The binder covered a surface of a DUF1904 domain-containing protein from Bacillales, formed by the target's N-terminus, a short helical stretch, adjoining strands and loops, and a long loop near the C-terminus. Nothing was measured in a laboratory: every structure and effect was computed.

Target sequence: MPYIRFTGFETSLLQKIAVTLVDRFAAIVNIPHEIIKIEKTAIEPILNSPQSVEIQMFQRDQQTHDAIALMIHTLLQEHGCPSAHIYYNLLSPALYYKGGVPLNQIPKKSSAVHS

Starting binder, a 94-residue minibinder: GSSSEEDAALFEQIFVALLRLLFPSDEELAASMLRSFRRQAGSMSDDDLQQFMWYVMADSDSPPPPEAQEAMQLVANGDYEAARDILQDALRRQ

Predicted starting complex, target first:
């Protein structure tokens, strides 16, 4: 995490922009390039299926989210994709699990035997 | 009077100890994360520190160590020296 997932895009386009996207995302969010995941979501469009970008990350301030979304929009526009719908999937560290343990949990201490 | 530079030193000590605890065998990744942290060190809030800590914990292959979880809560409460100490103590026990 984070993940940036593209739906309705060609793989060749995503390969062309991936390094630039990661560099700019990392600069806005101030995280290492190596942990930013770029993925393509394979779907079969049935009806009213625009190109879309899902940004899965921990919540930051609104200004950071606006800056990321503008950067992605501008980059896609430069590559012939001006109409993508961009939206967030904001996760909580308390609900993000590694080995069955959430990232944001204080280890429980037993206090029930004081009396 | 204490300044933001004293907090920045504590924040770096916390982050370095956490990286060594989480990525003992992956020096290249840890070094990259530390470089990203250092670009923000002069203006970093405790919220920024918590974000860096969450992302490195999320990227680790192992469950969060109890000391890392406790350090997160200490940082959230402004107890930066205690957060550094618990992480450094855990690192010494490795």

The binder met the target through helices 2 and 3, the following loop and helix 4. Each design was made from the baseline, the best sequence so far, and compared with it. Swapped residues are the binder's, and the residues they touch are the target's.

The first design was Gln51→Tyr + Tyr55→Lys + Met57→Phe, all in helix 3. Gln51 had contacted target Gln59 and Arg60, and Met57 had touched Leu103. Tyr55 had packed against Met1, Pro2, Ile31, Ile35 and Phe58, hydrogen-bonding to the Phe58 backbone. The swaps appeared to impair predicted binding severely, and no reliable pose emerged. Placing a charge in the tyrosine's nonpolar pocket was a plausible cause.

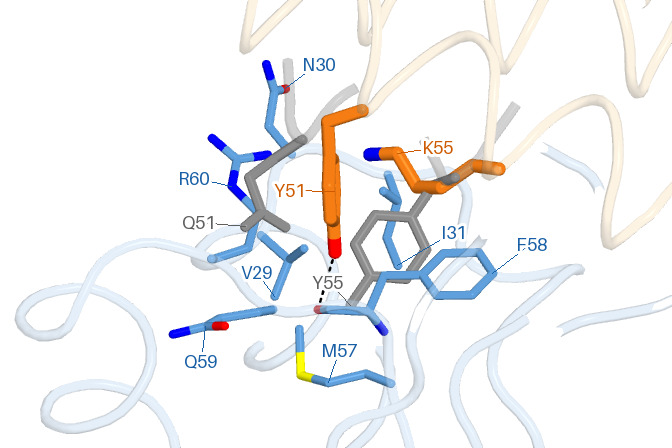
Tyr55→Lys and Gln51→Tyr near target Ile31, Phe58, Gln59 and Arg60, with old side chains gray, new ones orange and target residues blue. The close-ups each come from a single predicted structure, whose polar contacts are dashed; some don't hold up in repeat predictions, and the text doesn't count them.

Asp48→Asn + Pro63→Arg + Gln69→Phe + Met72→Lys replaced a salt bridge to target Arg60, a contact with Gly99, a hydrogen bond to the Pro102 backbone and a light touch on Asn104, respectively. This sequence was predicted to bind more loosely. Phe69 reached Leu103 but could not hydrogen-bond, and binder Pro64 left Val101 and Leu103, suggesting a weaker hold on the long loop.

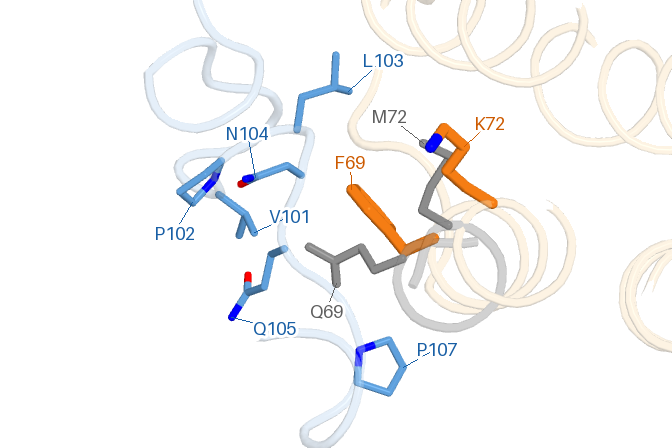
Gln69→Phe and Met72→Lys beside target Pro102, Leu103 and Asn104.

In Ser36→Val + Gln51→Asn + Asp59→Glu, the serine had rested on target Ile31 and Pro32, the glutamine on Gln59 and Arg60, and the aspartate on Ile35, with a salt bridge to Lys37. This form performed better in prediction and became the baseline. Val36 added Asn30, Glu59 kept the salt bridge, and binder Trp54 gained Leu103, although Asn51 lost the bond to Gln59. Valine probably suited its nonpolar neighbours, but its contribution was not isolated.

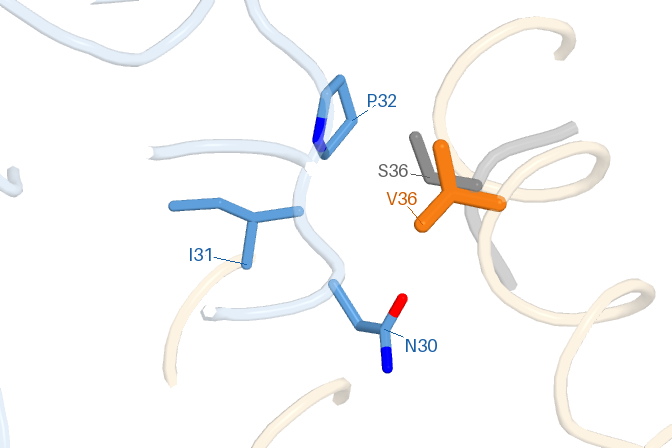
Ser36→Val against target Asn30, Ile31 and Pro32.

Trp54→Val + Tyr55→Trp + Pro63→Tyr + Gln69→Tyr altered the tyrosine in the pocket, the tryptophan lying on target Phe58, Pro93, Leu103 and Asn104, and two contacts with the long loop. Bearing these swaps, the binder was predicted to bind far less strongly. Val54 made no lasting contact, while Trp55 lost Met1, Pro2 and Phe58. Valine seemed too short, and tryptophan the wrong shape for the pocket.

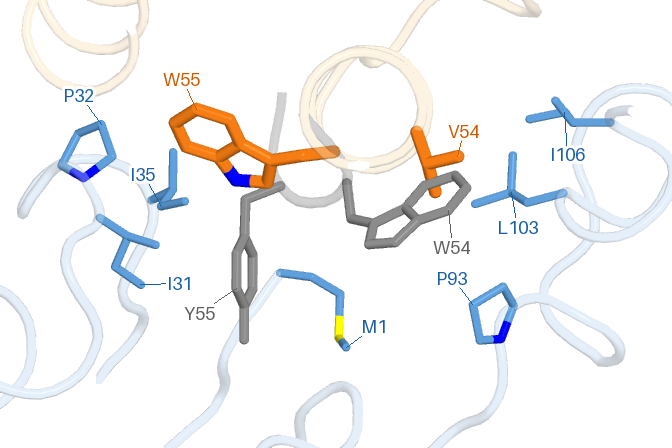
Tyr55→Trp and Trp54→Val near target Ile31, Ile35, Pro93 and Leu103.

Next came Phe52→Leu + Ser60→Glu + Pro64→Tyr + Gln73→Ser. Phe52 had touched target Asn30, Ser60 had bonded to Lys98 through its backbone, Pro64 had lain on Lys98, Val101 and Leu103, and Gln73 had bonded to Asn104. With these in place, the modelled binder underperformed the baseline. Glu60 kept the backbone bond and Tyr64 added Pro102, but Leu52 only grazed the target and Ser73 lost contact. Losing proline's rigidity may have contributed.

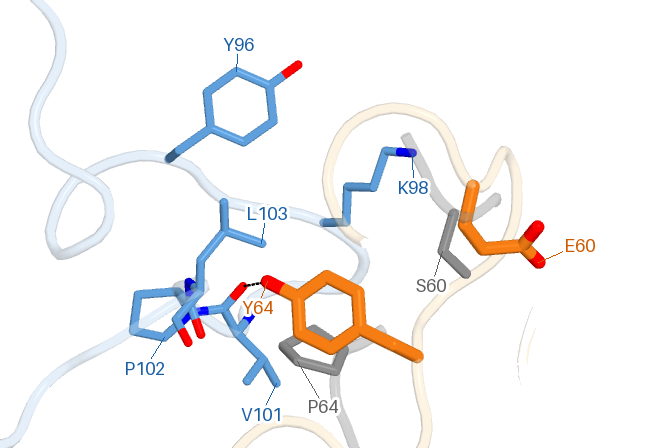
Pro64→Tyr and Ser60→Glu beside target Lys98, Val101, Pro102 and Leu103.

In Ser2→Leu + Gln40→Asn + Gly42→Ser + Ser62→Gly, Gln40 had packed against target Asn30 and Ser62 had brushed Lys98, while the others had no lasting partner. Introducing the swaps improved predicted binding, and they were carried forward. Asn40 stayed on Asn30, binder Met44 joined it, and Asn51 bonded to the target Gln59 backbone. The swapped residues' own contacts explained little, though replacing glycine may have steadied helix 2.

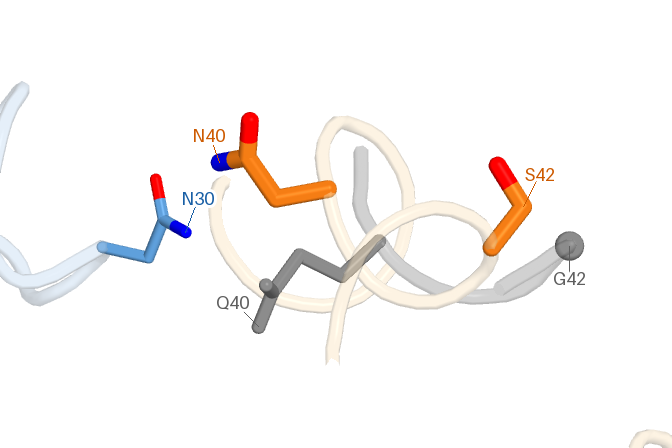
Gln40→Asn and Gly42→Ser, shown with target Asn30.

Asp48→Glu + Ala58→Trp + Ser60→Asp + Gly62→Trp changed the partner of target Arg60 and three residues near Lys98. Of these, Ala58 had sat against Phe58 and Tyr96, its backbone bonded to Lys98. The swaps appeared to weaken predicted binding greatly, leaving no dependable pose. Tryptophan probably could not fit the alanine's space.

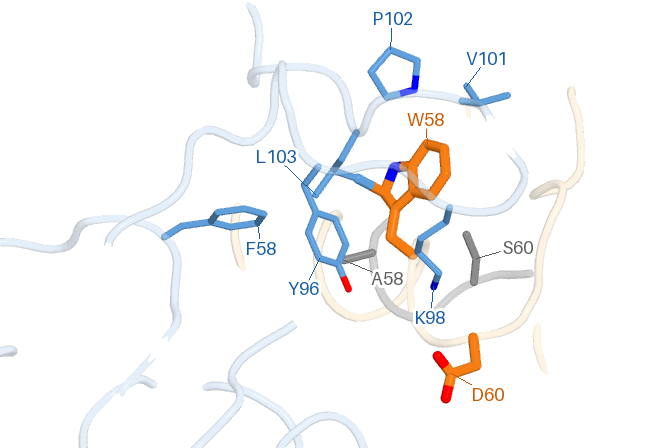
Ala58→Trp and Ser60→Asp near target Phe58, Tyr96 and Lys98.

Tyr55→Trp + Glu59→Tyr + Pro63→Trp + Gln69→Val replaced the pocket tyrosine, the partner of target Lys37, and contacts with Gly99, Val101 and Pro102. The sequence was computed to bind far more loosely and could not be placed with confidence. Crowding near Ile35 and loss of the salt bridge were possible reasons.

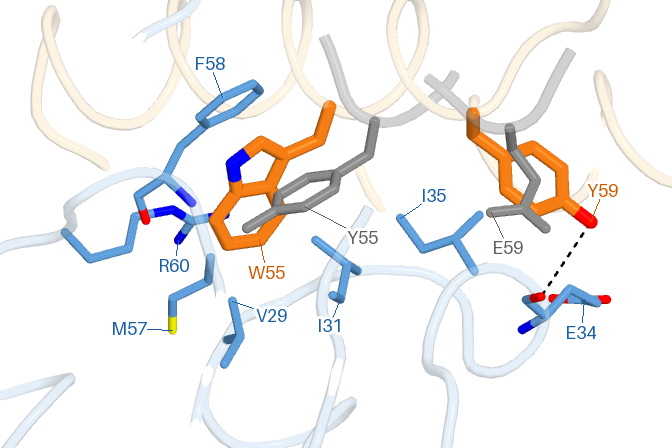
Tyr55→Trp and Glu59→Tyr near target Ile31, Ile35 and Phe58.

In Ser25→Glu + Met33→Phe + Asn51→Gln, Ser25 had no lasting partner, Met33 had touched target Pro32, and Asn51 had contacted Gln59 and Arg60. This form was predicted to perform on a par with the baseline, which was retained. Phe33 added Ile35, while Gln51 kept Arg60 but lost the bond to Gln59. The changes may have cancelled out, or mattered little.

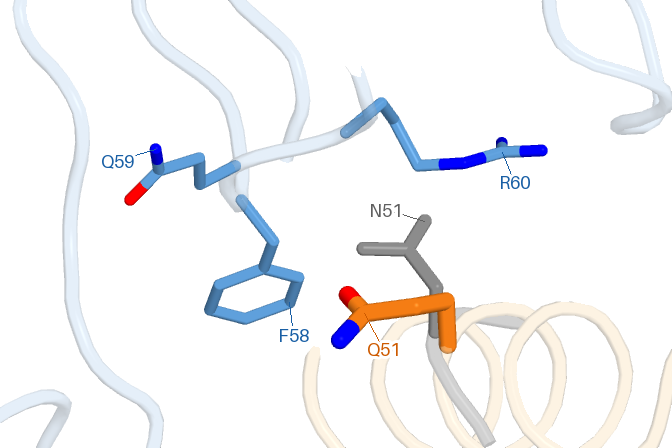
Asn51→Gln beside target Phe58, Gln59 and Arg60.

Phe15→Leu + Met33→Trp + Asn40→Ser + Ile86→Val combined two positions away from the interface with the helix 2 residues touching target Pro32 and Asn30. Bearing these swaps, the binder was predicted to bind more strongly, and it became the baseline. Trp33 covered Pro32 and Ile35, and Ser40 hydrogen-bonded to Asn30. Either could have helped, although phenylalanine had reached the same partners in a design with no net gain.

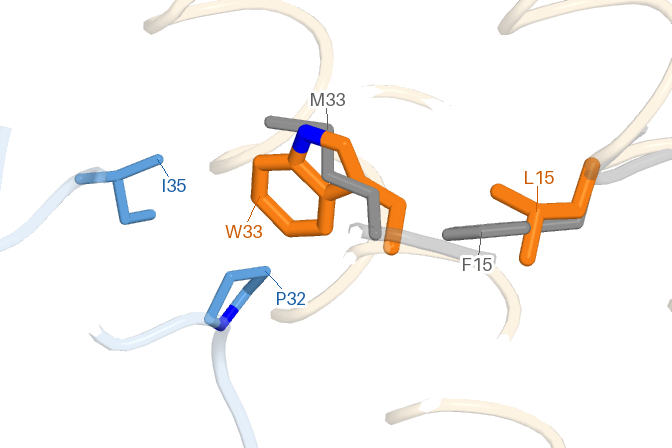
Met33→Trp and Phe15→Leu, shown with target Pro32 and Ile35.

Asp48→Gln + Phe52→Leu + Ala58→Phe + Pro63→Glu changed residues that had touched, in turn, target Arg60, Asn30 (lightly), Phe58 with Tyr96, and Gly99 with Val101. With these in place, the modelled binder fell far below the baseline. The pose shifted, the new phenylalanine lay along Tyr96, Tyr97, Lys98, Pro102 and Leu103, and the other three lost contact. The ring probably displaced the binder from Asn30 and Arg60.

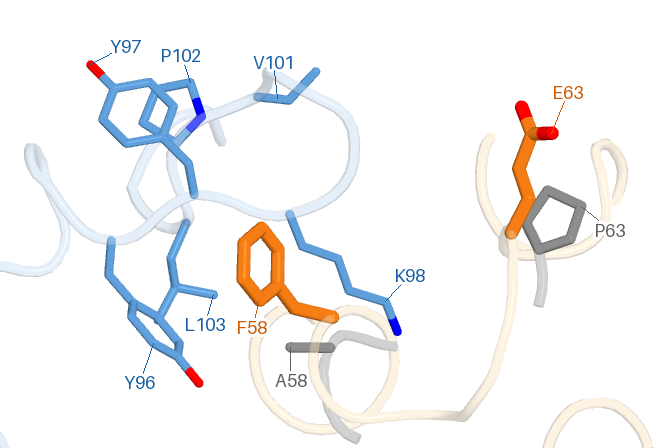
Ala58→Phe and Pro63→Glu near target Tyr96, Lys98 and Leu103, with the old binder laid onto the new pose.

In Ala58→Gly + Glu59→Leu + Gln73→Leu, the alanine had touched target Phe58 and Tyr96, the glutamate Ile35 and Lys37, and the glutamine Asn104. Introducing the swaps brought a large decline in predicted binding. Gly58 kept its backbone bond but lost the packing, Leu59 kept only Ile35, and Leu73 moved to Gln105. The missing methyl group and charge were the likeliest costs.

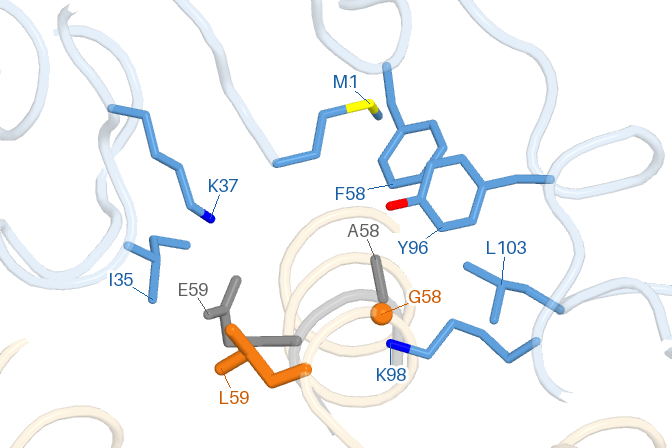
Ala58→Gly and Glu59→Leu near target Ile35, Lys37, Phe58 and Tyr96.

Tyr55→Ile + Glu59→Tyr + Ser60→His replaced the pocket residue and the partners of target Lys37 and Lys98. The swaps appeared to reduce predicted binding sharply. His60 preserved the backbone bond, but Ile55 reached only Ile35 and Phe58, without a hydrogen bond, and Tyr59 formed no salt bridge. Hydrophobicity alone seemed unable to replace tyrosine's reach and hydroxyl group.

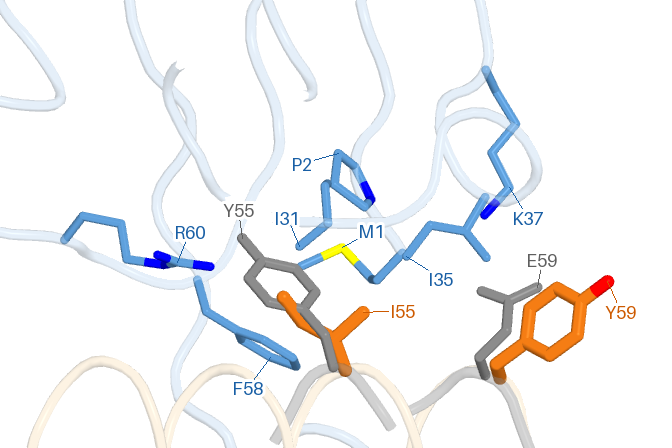
Tyr55→Ile and Glu59→Tyr near target Ile35, Lys37 and Phe58.

Ala58→Trp + Glu59→Tyr + Ser60→Gln + Gln73→Tyr altered residues that had faced target Phe58 and Tyr96, Ile35 and Lys37, Lys98, and Asn104, respectively. The sequence was predicted to bind much more loosely. In a shifted pose, Trp58 lay on Phe58, Pro93 and Leu103, Tyr59 entered the pocket by Met1 and Pro2, and the salt bridges to Lys37 and Arg60 were lost. The added bulk had apparently pushed helix 3 out of position.

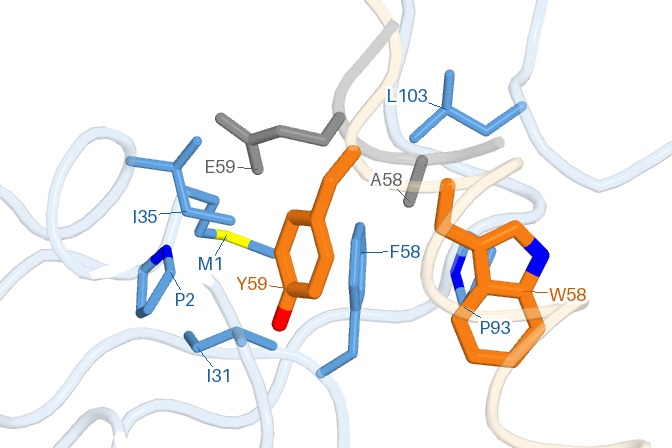
Ala58→Trp and Glu59→Tyr near target Met1, Phe58 and Pro93, with the old binder laid onto the new pose.

In Ser40→Trp + Asp48→Asn + Met57→Phe + Asp61→Tyr, the old residues had hydrogen-bonded to target Asn30, paired with Arg60, packed on Leu103 and grazed Lys98, respectively. This form performed worse than the baseline in prediction. Trp40 and Asn48 kept only packing contacts, Phe57 touched Ile106 instead, and the helix 4 bonds to Pro102 and Asn104 disappeared. The phenylalanine may have disturbed the fit against the long loop.

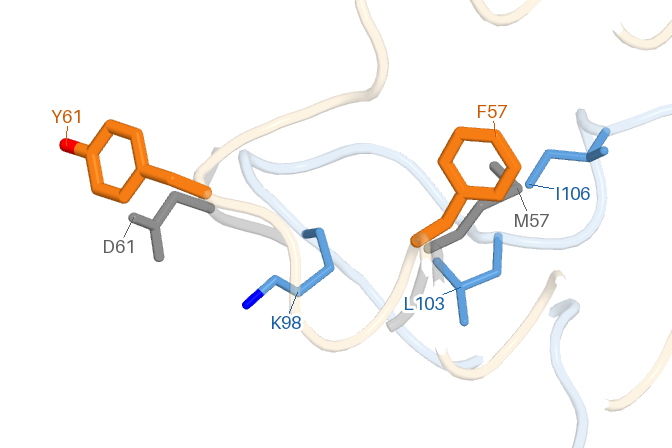
Met57→Phe and Asp61→Tyr near target Lys98, Leu103 and Ile106.

Asp48→Ala + Asp61→Asn + Gln73→Ala replaced the salt-bridge partner of target Arg60, a light contact with Lys98 and the hydrogen-bond partner of Asn104. Bearing these swaps, the binder had roughly unchanged predicted strength, and the baseline stood. The salt bridge and hydrogen bond both vanished, while binder Glu59 gained a bond to the Met1 backbone. The lost interactions thus seemed dispensable, and unlikely alone to explain earlier declines.

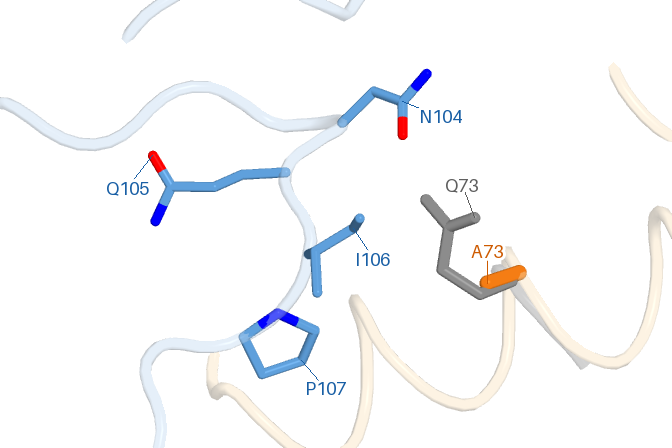
Gln73→Ala beside target Asn104, Gln105 and Pro107.

Ser32→Arg + Val36→Ser + Ser40→Gln + Trp54→Phe changed helix 2 contacts with target Asn30, Ile31, Pro32 and Glu34, along with the tryptophan spanning Phe58, Pro93, Leu103 and Asn104. With these in place, the modelled binder greatly underperformed the baseline. Arg32 formed a salt bridge with Glu34, and Ser36 and Gln40 made hydrogen bonds to the target backbone, but Phe54 missed Leu103 and Ser36 packed only on Pro32. The polar gains apparently could not offset the lost packing.

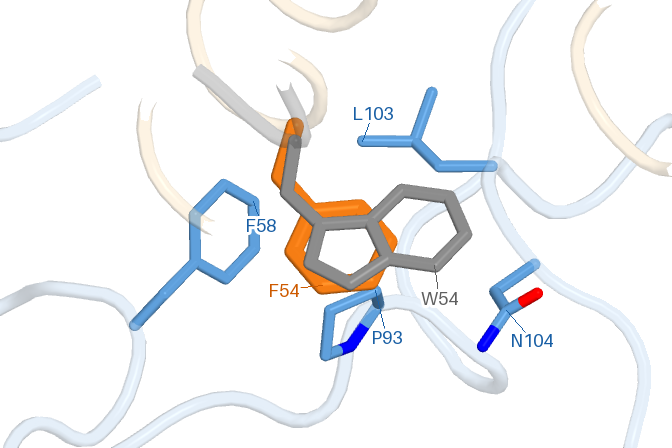
Trp54→Phe against target Phe58, Pro93, Leu103 and Asn104.

The best design was therefore the baseline completed by Phe15→Leu + Met33→Trp + Asn40→Ser + Ile86→Val. It had a confidently modelled interface and far better predicted binding than the start.

Final sequence: GLSSEEDAALFEQILVALLRLLFPSDEELAASWLRVFRRSASSMSDDDLQNFMWYVMAESDGPPPPEAQEAMQLVANGDYEAARDVLQDALRRQ

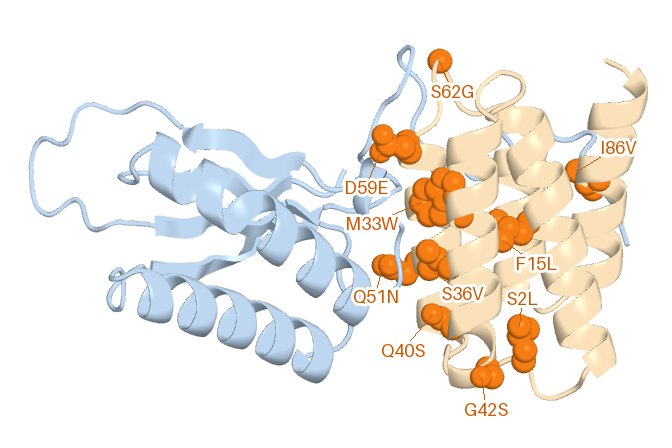
The final complex, with the target pale blue, the binder pale orange and side chains differing from the start as orange spheres.

Although swaps were always tested in groups, the predictions consistently favored one arrangement on binder helix 3. It comprised tryptophan at 54 across target Phe58, Pro93 and Leu103, tyrosine at 55 in the nonpolar pocket, alanine at 58 against Phe58 and Tyr96, and an acidic residue at 59 facing Lys37. On helix 2, they favored the combination of Trp33 and Val36 over the target's Ile31, Pro32 and Ile35 patch, with a small polar residue at 40 beside Asn30. Along the target's long loop, they favored keeping binder Met57, Pro63, Pro64 and Gln69, whereas the side chains at 48 and 73 appeared expendable. The predictions argued against smaller residues at 54, any tested replacement at 55, bulky residues or glycine at 58, and loss of the charge at 59.